Student: The target is a toxin from Gammaproteobacteria.

Target sequence: MNRRYQLRQHAKDDLEQIWLYSAKQWGKAQANRYLSQLFHCLNQLADDPGLGTNREDLRPGYYSFSILQHRVFYLPNDTGIDVIAIIHQRMDVKSTNI

Starting binder: MKYTKEEYKEMFREQFIDFGAAPDEIVKAVKKFLEIAGDNIQVKFDEAVVLIRIFKKSGGSVEEILEYLRAA

Computed backbone of the complex, before any changes:
Amino acid sequence: MNRRYQLRQHAKDDLEQIWLYSAKQWGKAQANRYLSQLFHCLNQLADDPGLGTNREDLRPGYYSFSILQHRVFYLPNDTGIDVIAIIHQRMDVKSTNI
Amino acid sequence: MKYTKEEYKEMFREQFIDFGAAPDEIVKAVKKFLEIAGDNIQVKFDEAVVLIRIFKKSGGSVEEILEYLRAA
């Protein structure tokens, strides 16, 4: 039985912006590979939500996990994970409204 | 699953209408999407929404979207 992730609208917007930035910096082929790696890692995280770090400091039940150059914020649920946001590692999470 | 398989199929079709794909391309894309998605239609739909948005802005094709969806 496959556990699954859901992307909140904010997370979909984040992935689009990550791709656009990556494509501008390194070209479309590299951006596509990076996005595919992010999707793959999200699937792995959905199969084992405990891989992340508890982020009760942000909100009850929140977790985060570093994937490549980004940090994924998510809520575990009974079918996998609910992906809230995907933020670049160097960004201050307090300055983003997640 | 938040929606039924038929609901996801129709939502996916609507995404390609909004993308501007030709009717025959949409029919082919829906068939390939269902093949790619299998039991994982909700996840693949979420990924498809992201890919469709990206390729609409970057000038990509329906075939490229499906290729990356399959690889993801």
């Amino acid at each position: 039985m496959n556990r699954r992730y859901q992307l909140r609208q904010h997370a979909k917007d984040d992935l689009e912006q990550i791709w656009l930035y990556s494509a501008k910096q390194w070209g479309k082929a590299q951006a596509n590979r990076y996005l595919s790696q992010l999707f793959h890692c999200l699937n792995q995280l959905a199969d084992d939500p405990g891989l992340g770090t508890n982020r009760e400091d942000l909100r009850p039940g929140y977790y985060s996990f570093s994937i490549l150059q980004h940090r994924v914020f998510y809520l575990p649920n009974d079918t996998g994970i609910d992906v809230i946001a995907i933020i670049h590692q160097r960004m201050d999470v307090k300055s983003t409204n997640i | 699953m938040k929606y039924t398989k038929e609901e996801y199929k129709e939502m996916f079709r609507e995404q390609f209408i909004d993308f501007g794909a030709a009717p025959d391309e949409i029919v082919k894309a829906v068939k390939k999407f269902l093949e790619i998605a299998g039991d994982n239609i909700q996840v693949k739909f979420d990924e498809a929404v992201v890919l469709i948005r990206i390729f609409k802005k970057s000038g990509g094709s329906v075939e490229e979207i499906l290729e990356y969806l399959r690889a993801a």

The structures and outcomes here are all predictions, with no binding measurements behind them.

What does the binder mutation Q to R at position 42 do?

Tutor: It comes out behind the starting binder in the prediction. Q42, in the binder's third helix, hydrogen-bonds to the backbone of target Y5 and rests against Q6, both in a strand. Arginine may be too long to keep that bond, though this variant cannot be placed reliably.

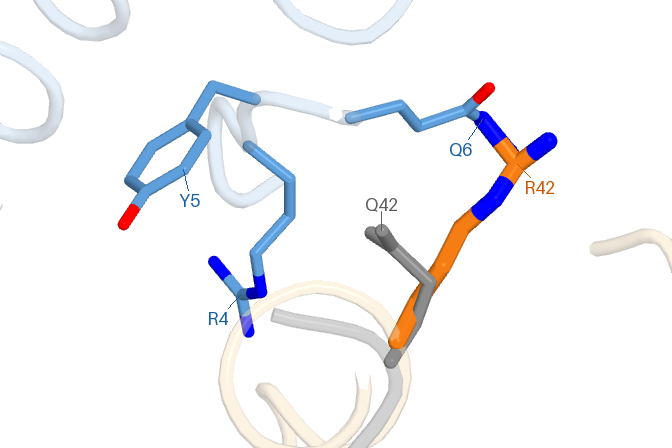
Q to R at position 42 near target R4, Y5 and Q6, with the old side chain gray, the new one orange and target residues blue. The close-ups each come from a single predicted structure, whose polar contacts are dashed; the description keeps to bonds found in a majority of the models.

Student: And I to Y at position 54?

Tutor: That falls far behind. I54, in the same helix, nestles against target E16 and W19. With tyrosine the binding position is uncertain; its bulky ring probably crowds a space that suits isoleucine.

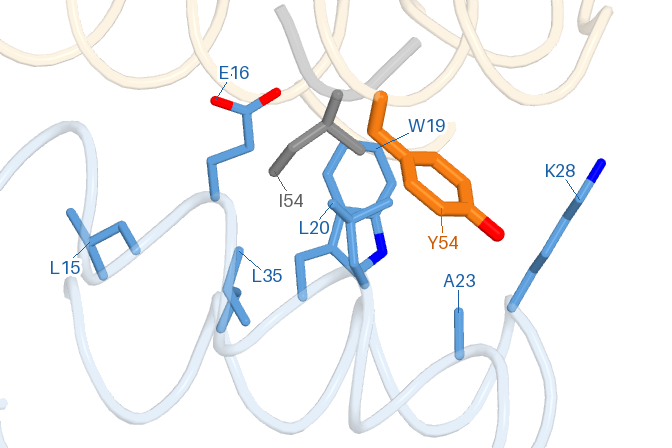
I to Y at position 54, with target residues including E16 and W19.

Student: What about R to P at position 53?

Tutor: The prediction puts it far behind, with no dependable pose. Binder R53 hydrogen-bonds to target Q9 and forms a salt bridge with D13. Proline can do neither, and, lacking a backbone amide hydrogen, it likely disrupts the third helix too.

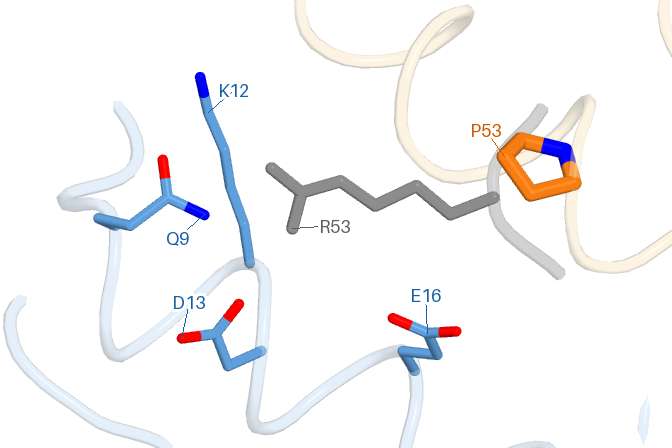
R to P at position 53, beside target Q9, K12, D13 and E16.

Student: How does D to L at position 46 fare?

Tutor: It comes out far behind. Binder D46, also in the third helix, lies against target L7 and K12, hydrogen-bonding to the L7 backbone and pairing with K12's positive charge. Leucine's hydrocarbon side chain offers neither polar interaction, which may be why no clear pose emerges.

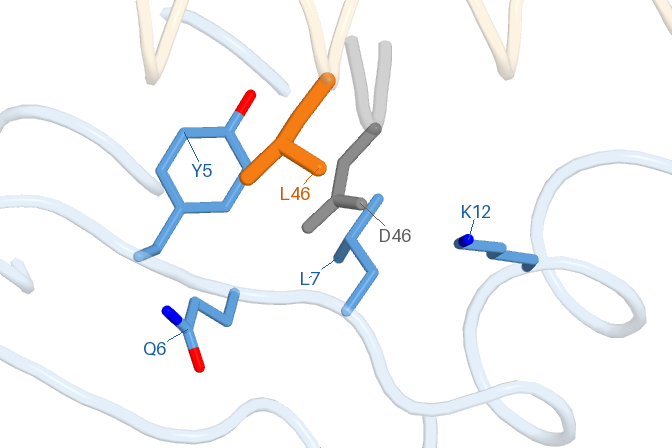
D to L at position 46, near target Y5, Q6, L7 and K12.

Student: What happens with M to Q at position 1?

Tutor: This trial comes out level. Neither residue keeps in contact with the target from the binder's opening loop, so M1 stays.

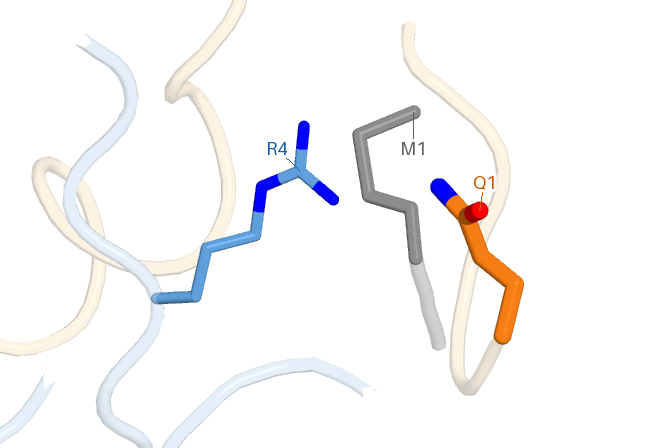
M to Q at position 1, shown with target R4.

Student: And V to N at position 50?

Tutor: Far behind in the prediction. From the third helix, binder V50 touches target K12, L15, L35 and F39, a largely hydrophobic patch. The variant's placement is unsure, but burying a polar amide there would probably be costly.

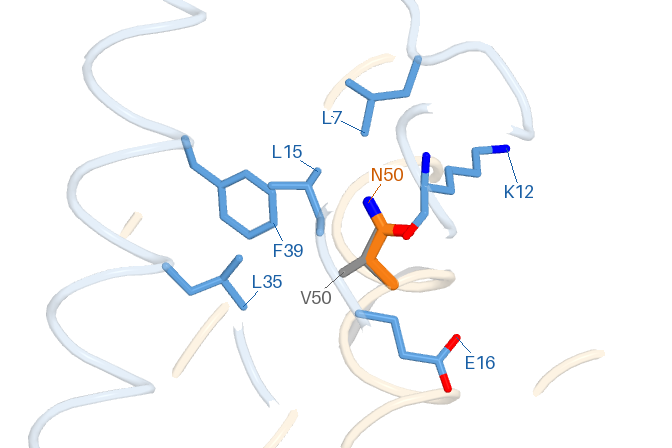
V to N at position 50, overlaid on the earlier design's pose, near target K12, L15, L35 and F39.

Student: What about V to A at position 50?

Tutor: Alanine also lands far behind, without a trustworthy pose. It is nonpolar but probably too small to fill valine's place against target L15 and F39. Together, these trials suggest that both size and hydrophobicity matter here.

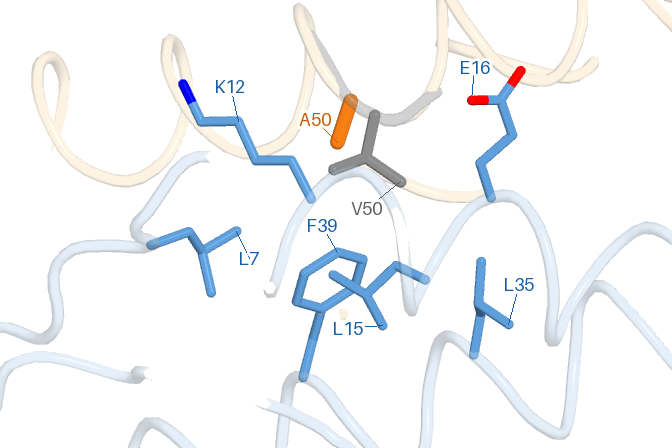
V to A at position 50, facing target K12, L15, L35 and F39.

Student: How does L to K at position 51 do?

Tutor: It comes out behind. L51, in the binder's third helix, leans on target F39. Lysine's contacts cannot be read with confidence, but its charge plausibly suits that hydrophobic surface less well.

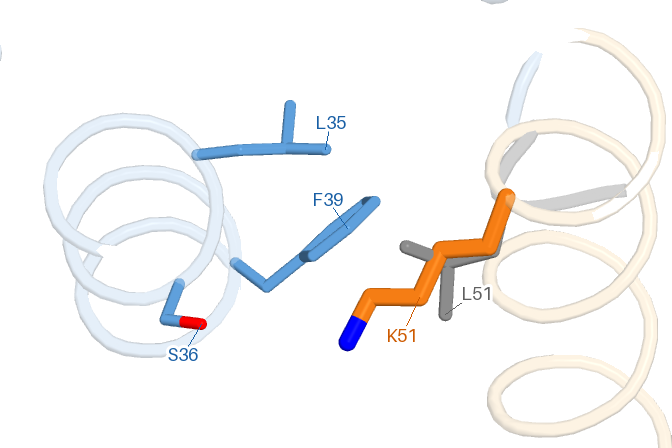
L to K at position 51, with target L35, S36 and F39.

Student: And K to S at position 2?

Tutor: The two designs come out about even, so K2 stays. This binder loop residue only grazes target Q6, and serine makes no lasting contact, so little seems to be at stake.

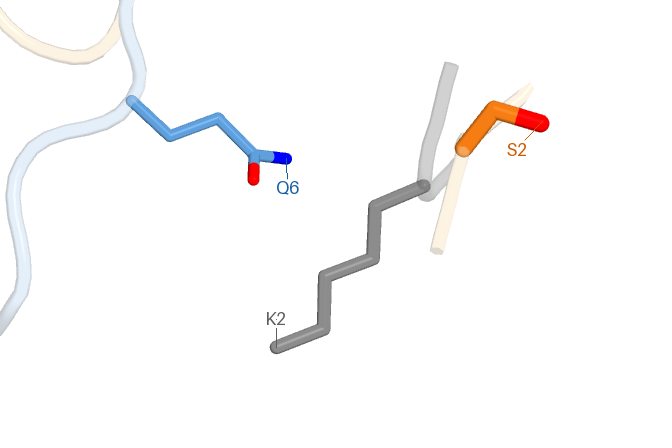
K to S at position 2, near target Q6.

Student: What does R to E at position 53 do?

Tutor: It drops behind in the prediction, leaving the starting binder as the working design. Where arginine pairs with target D13, glutamate would bring negative charge near both D13 and E16. Repulsion is a reasonable inference, although no reliable pose confirms it.

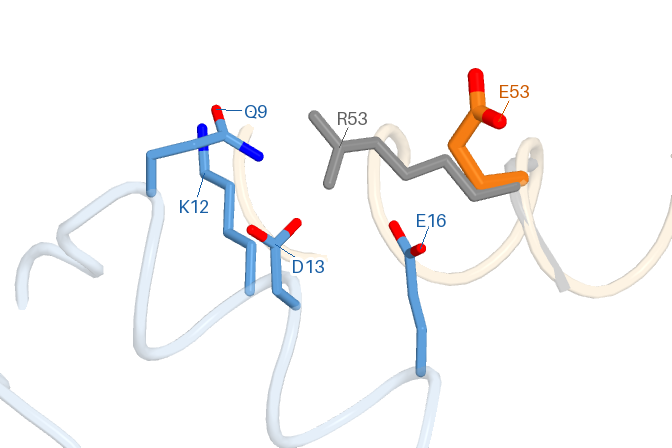
R to E at position 53, alongside target Q9, K12, D13 and E16.

Student: How about Y to Q at position 68?

Tutor: That comes out far ahead and becomes the working design. Y68, in the binder's fourth helix, touches and hydrogen-bonds to target N32. Glutamine still touches N32, bonds to its backbone and adds a hydrogen bond to S36. The slimmer, flexible amide apparently fits this polar stretch of target helix better than a rigid ring.

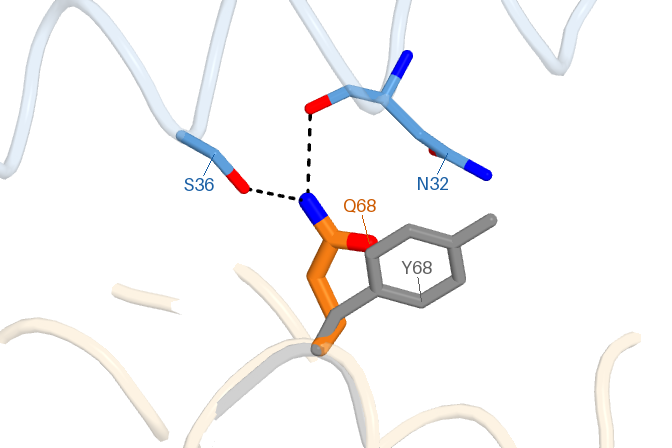
Y to Q at position 68, with target N32 and S36.

Student: With Q68 in place, what does Q to H at position 42 do?

Tutor: It comes out behind the working design. Histidine settles against target R4, giving up glutamine's contact with Q6 and its hydrogen bond to the Y5 backbone. The lost bond is a likely cause.

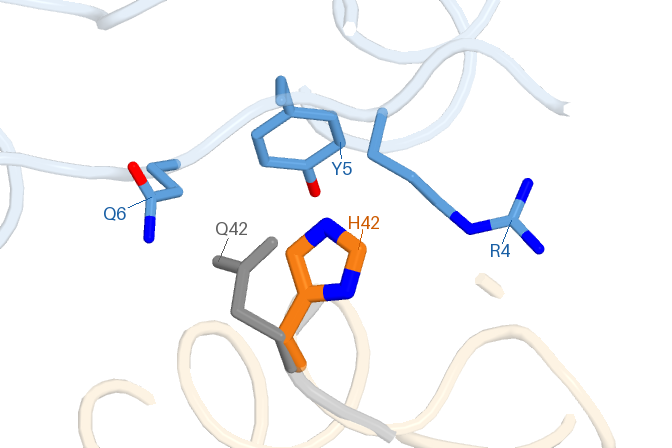
Q to H at position 42, beside target R4, Y5 and Q6.

Student: And Q to R at position 42, on this working design?

Tutor: Again arginine comes out behind. This time its contacts are readable: it still touches target Q6 but loses the bond to the Y5 backbone. Histidine shares that loss, which suggests the bond is glutamine's main contribution.

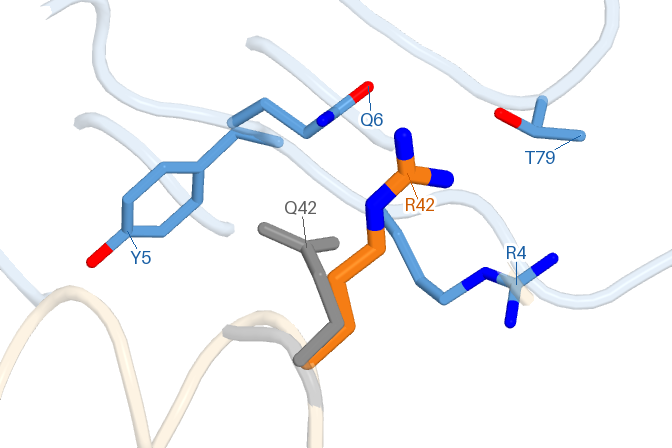
Q to R at position 42, with target R4, Y5, Q6 and T79.

Student: What about E to Q at position 47?

Tutor: The prediction puts it ahead, and Q47 joins Q68 in the working design. At this third-helix position, both residues hydrogen-bond to target Y5 and touch F39, though glutamine no longer packs against Y5. With no contact gained, the benefit may be that a neutral amide is easier than a charged group to bury beside aromatic rings.

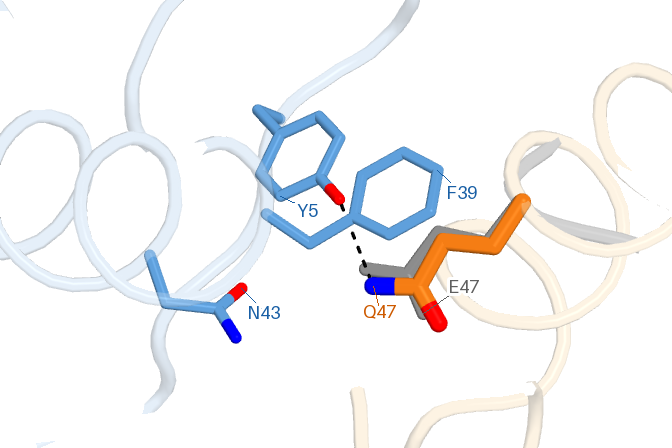
E to Q at position 47, near target Y5, F39 and N43.

Student: How does K to E at position 31 fare?

Tutor: It comes out ahead and is carried forward. Position 31 sits in the binder's second helix, where neither residue makes sustained contact with the target, so the contacts do not explain the gain.

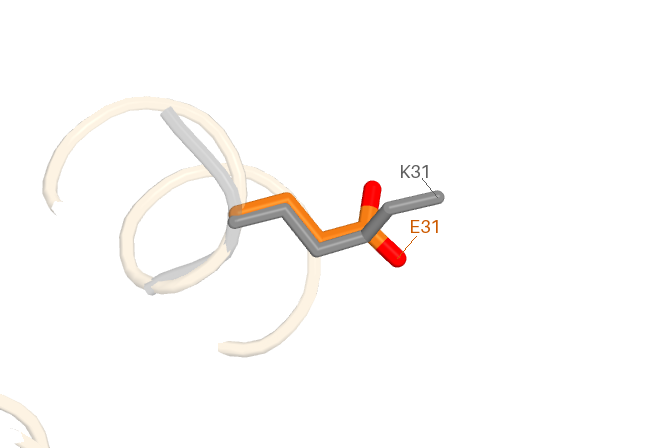
K to E at position 31, with no target residue close enough to draw.

Student: And D to I at position 46?

Tutor: This mutation falls far behind, so D46 stays. Isoleucine lies against target Y5, Q6 and L7, and binder Q42 gains contact with target R4, but the L7 backbone bond and K12 salt bridge disappear. As with leucine, a hydrophobic side chain seems unable to replace those polar interactions.

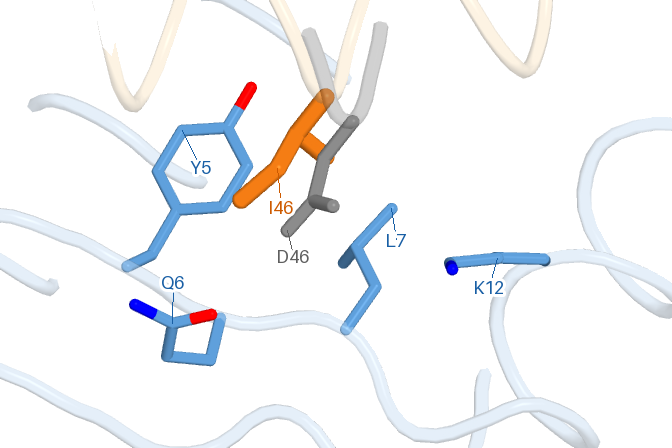
D to I at position 46, beside target Y5, Q6, L7 and K12.

Student: Which design is best overall?

Tutor: The one combining Y to Q at position 68, E to Q at position 47 and K to E at position 31. It comes out far ahead of the start, with a confidently predicted interface.

Final binder: MKYTKEEYKEMFREQFIDFGAAPDEIVKAVEKFLEIAGDNIQVKFDQAVVLIRIFKKSGGSVEEILEQLRAA

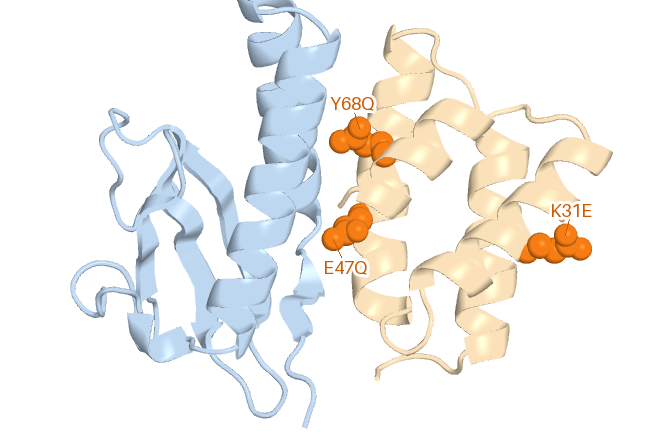
The whole final complex, with the target pale blue, the binder pale orange and the changed side chains E31, Q47 and Q68 as orange spheres.

Student: So what does this target want from a binder?

Tutor: The predictions favor an interface carried by the binder's third helix, with help from the fourth. Along the target's strand, they favor glutamine at 42 and aspartate at 46 for backbone hydrogen bonds, with D46 also pairing with target K12, and neutral glutamine at 47 beside target Y5 and F39.

Against the target's helices, they favor medium-sized hydrophobic side chains at binder V50, L51 and I54, a positive R53 facing target D13 and E16, and glutamine at 68 reaching target N32 and S36. Binder E31 is favored for reasons the contacts leave open. Binder V43, V49, K57, S58 and A72 also touch the target in the final model, but no trial tests them.

The predictions argue against arginine or histidine at 42, hydrophobic replacements at 46, a smaller or polar residue at 50, lysine at 51, proline or a negative charge at 53, and a bulky ring at 54.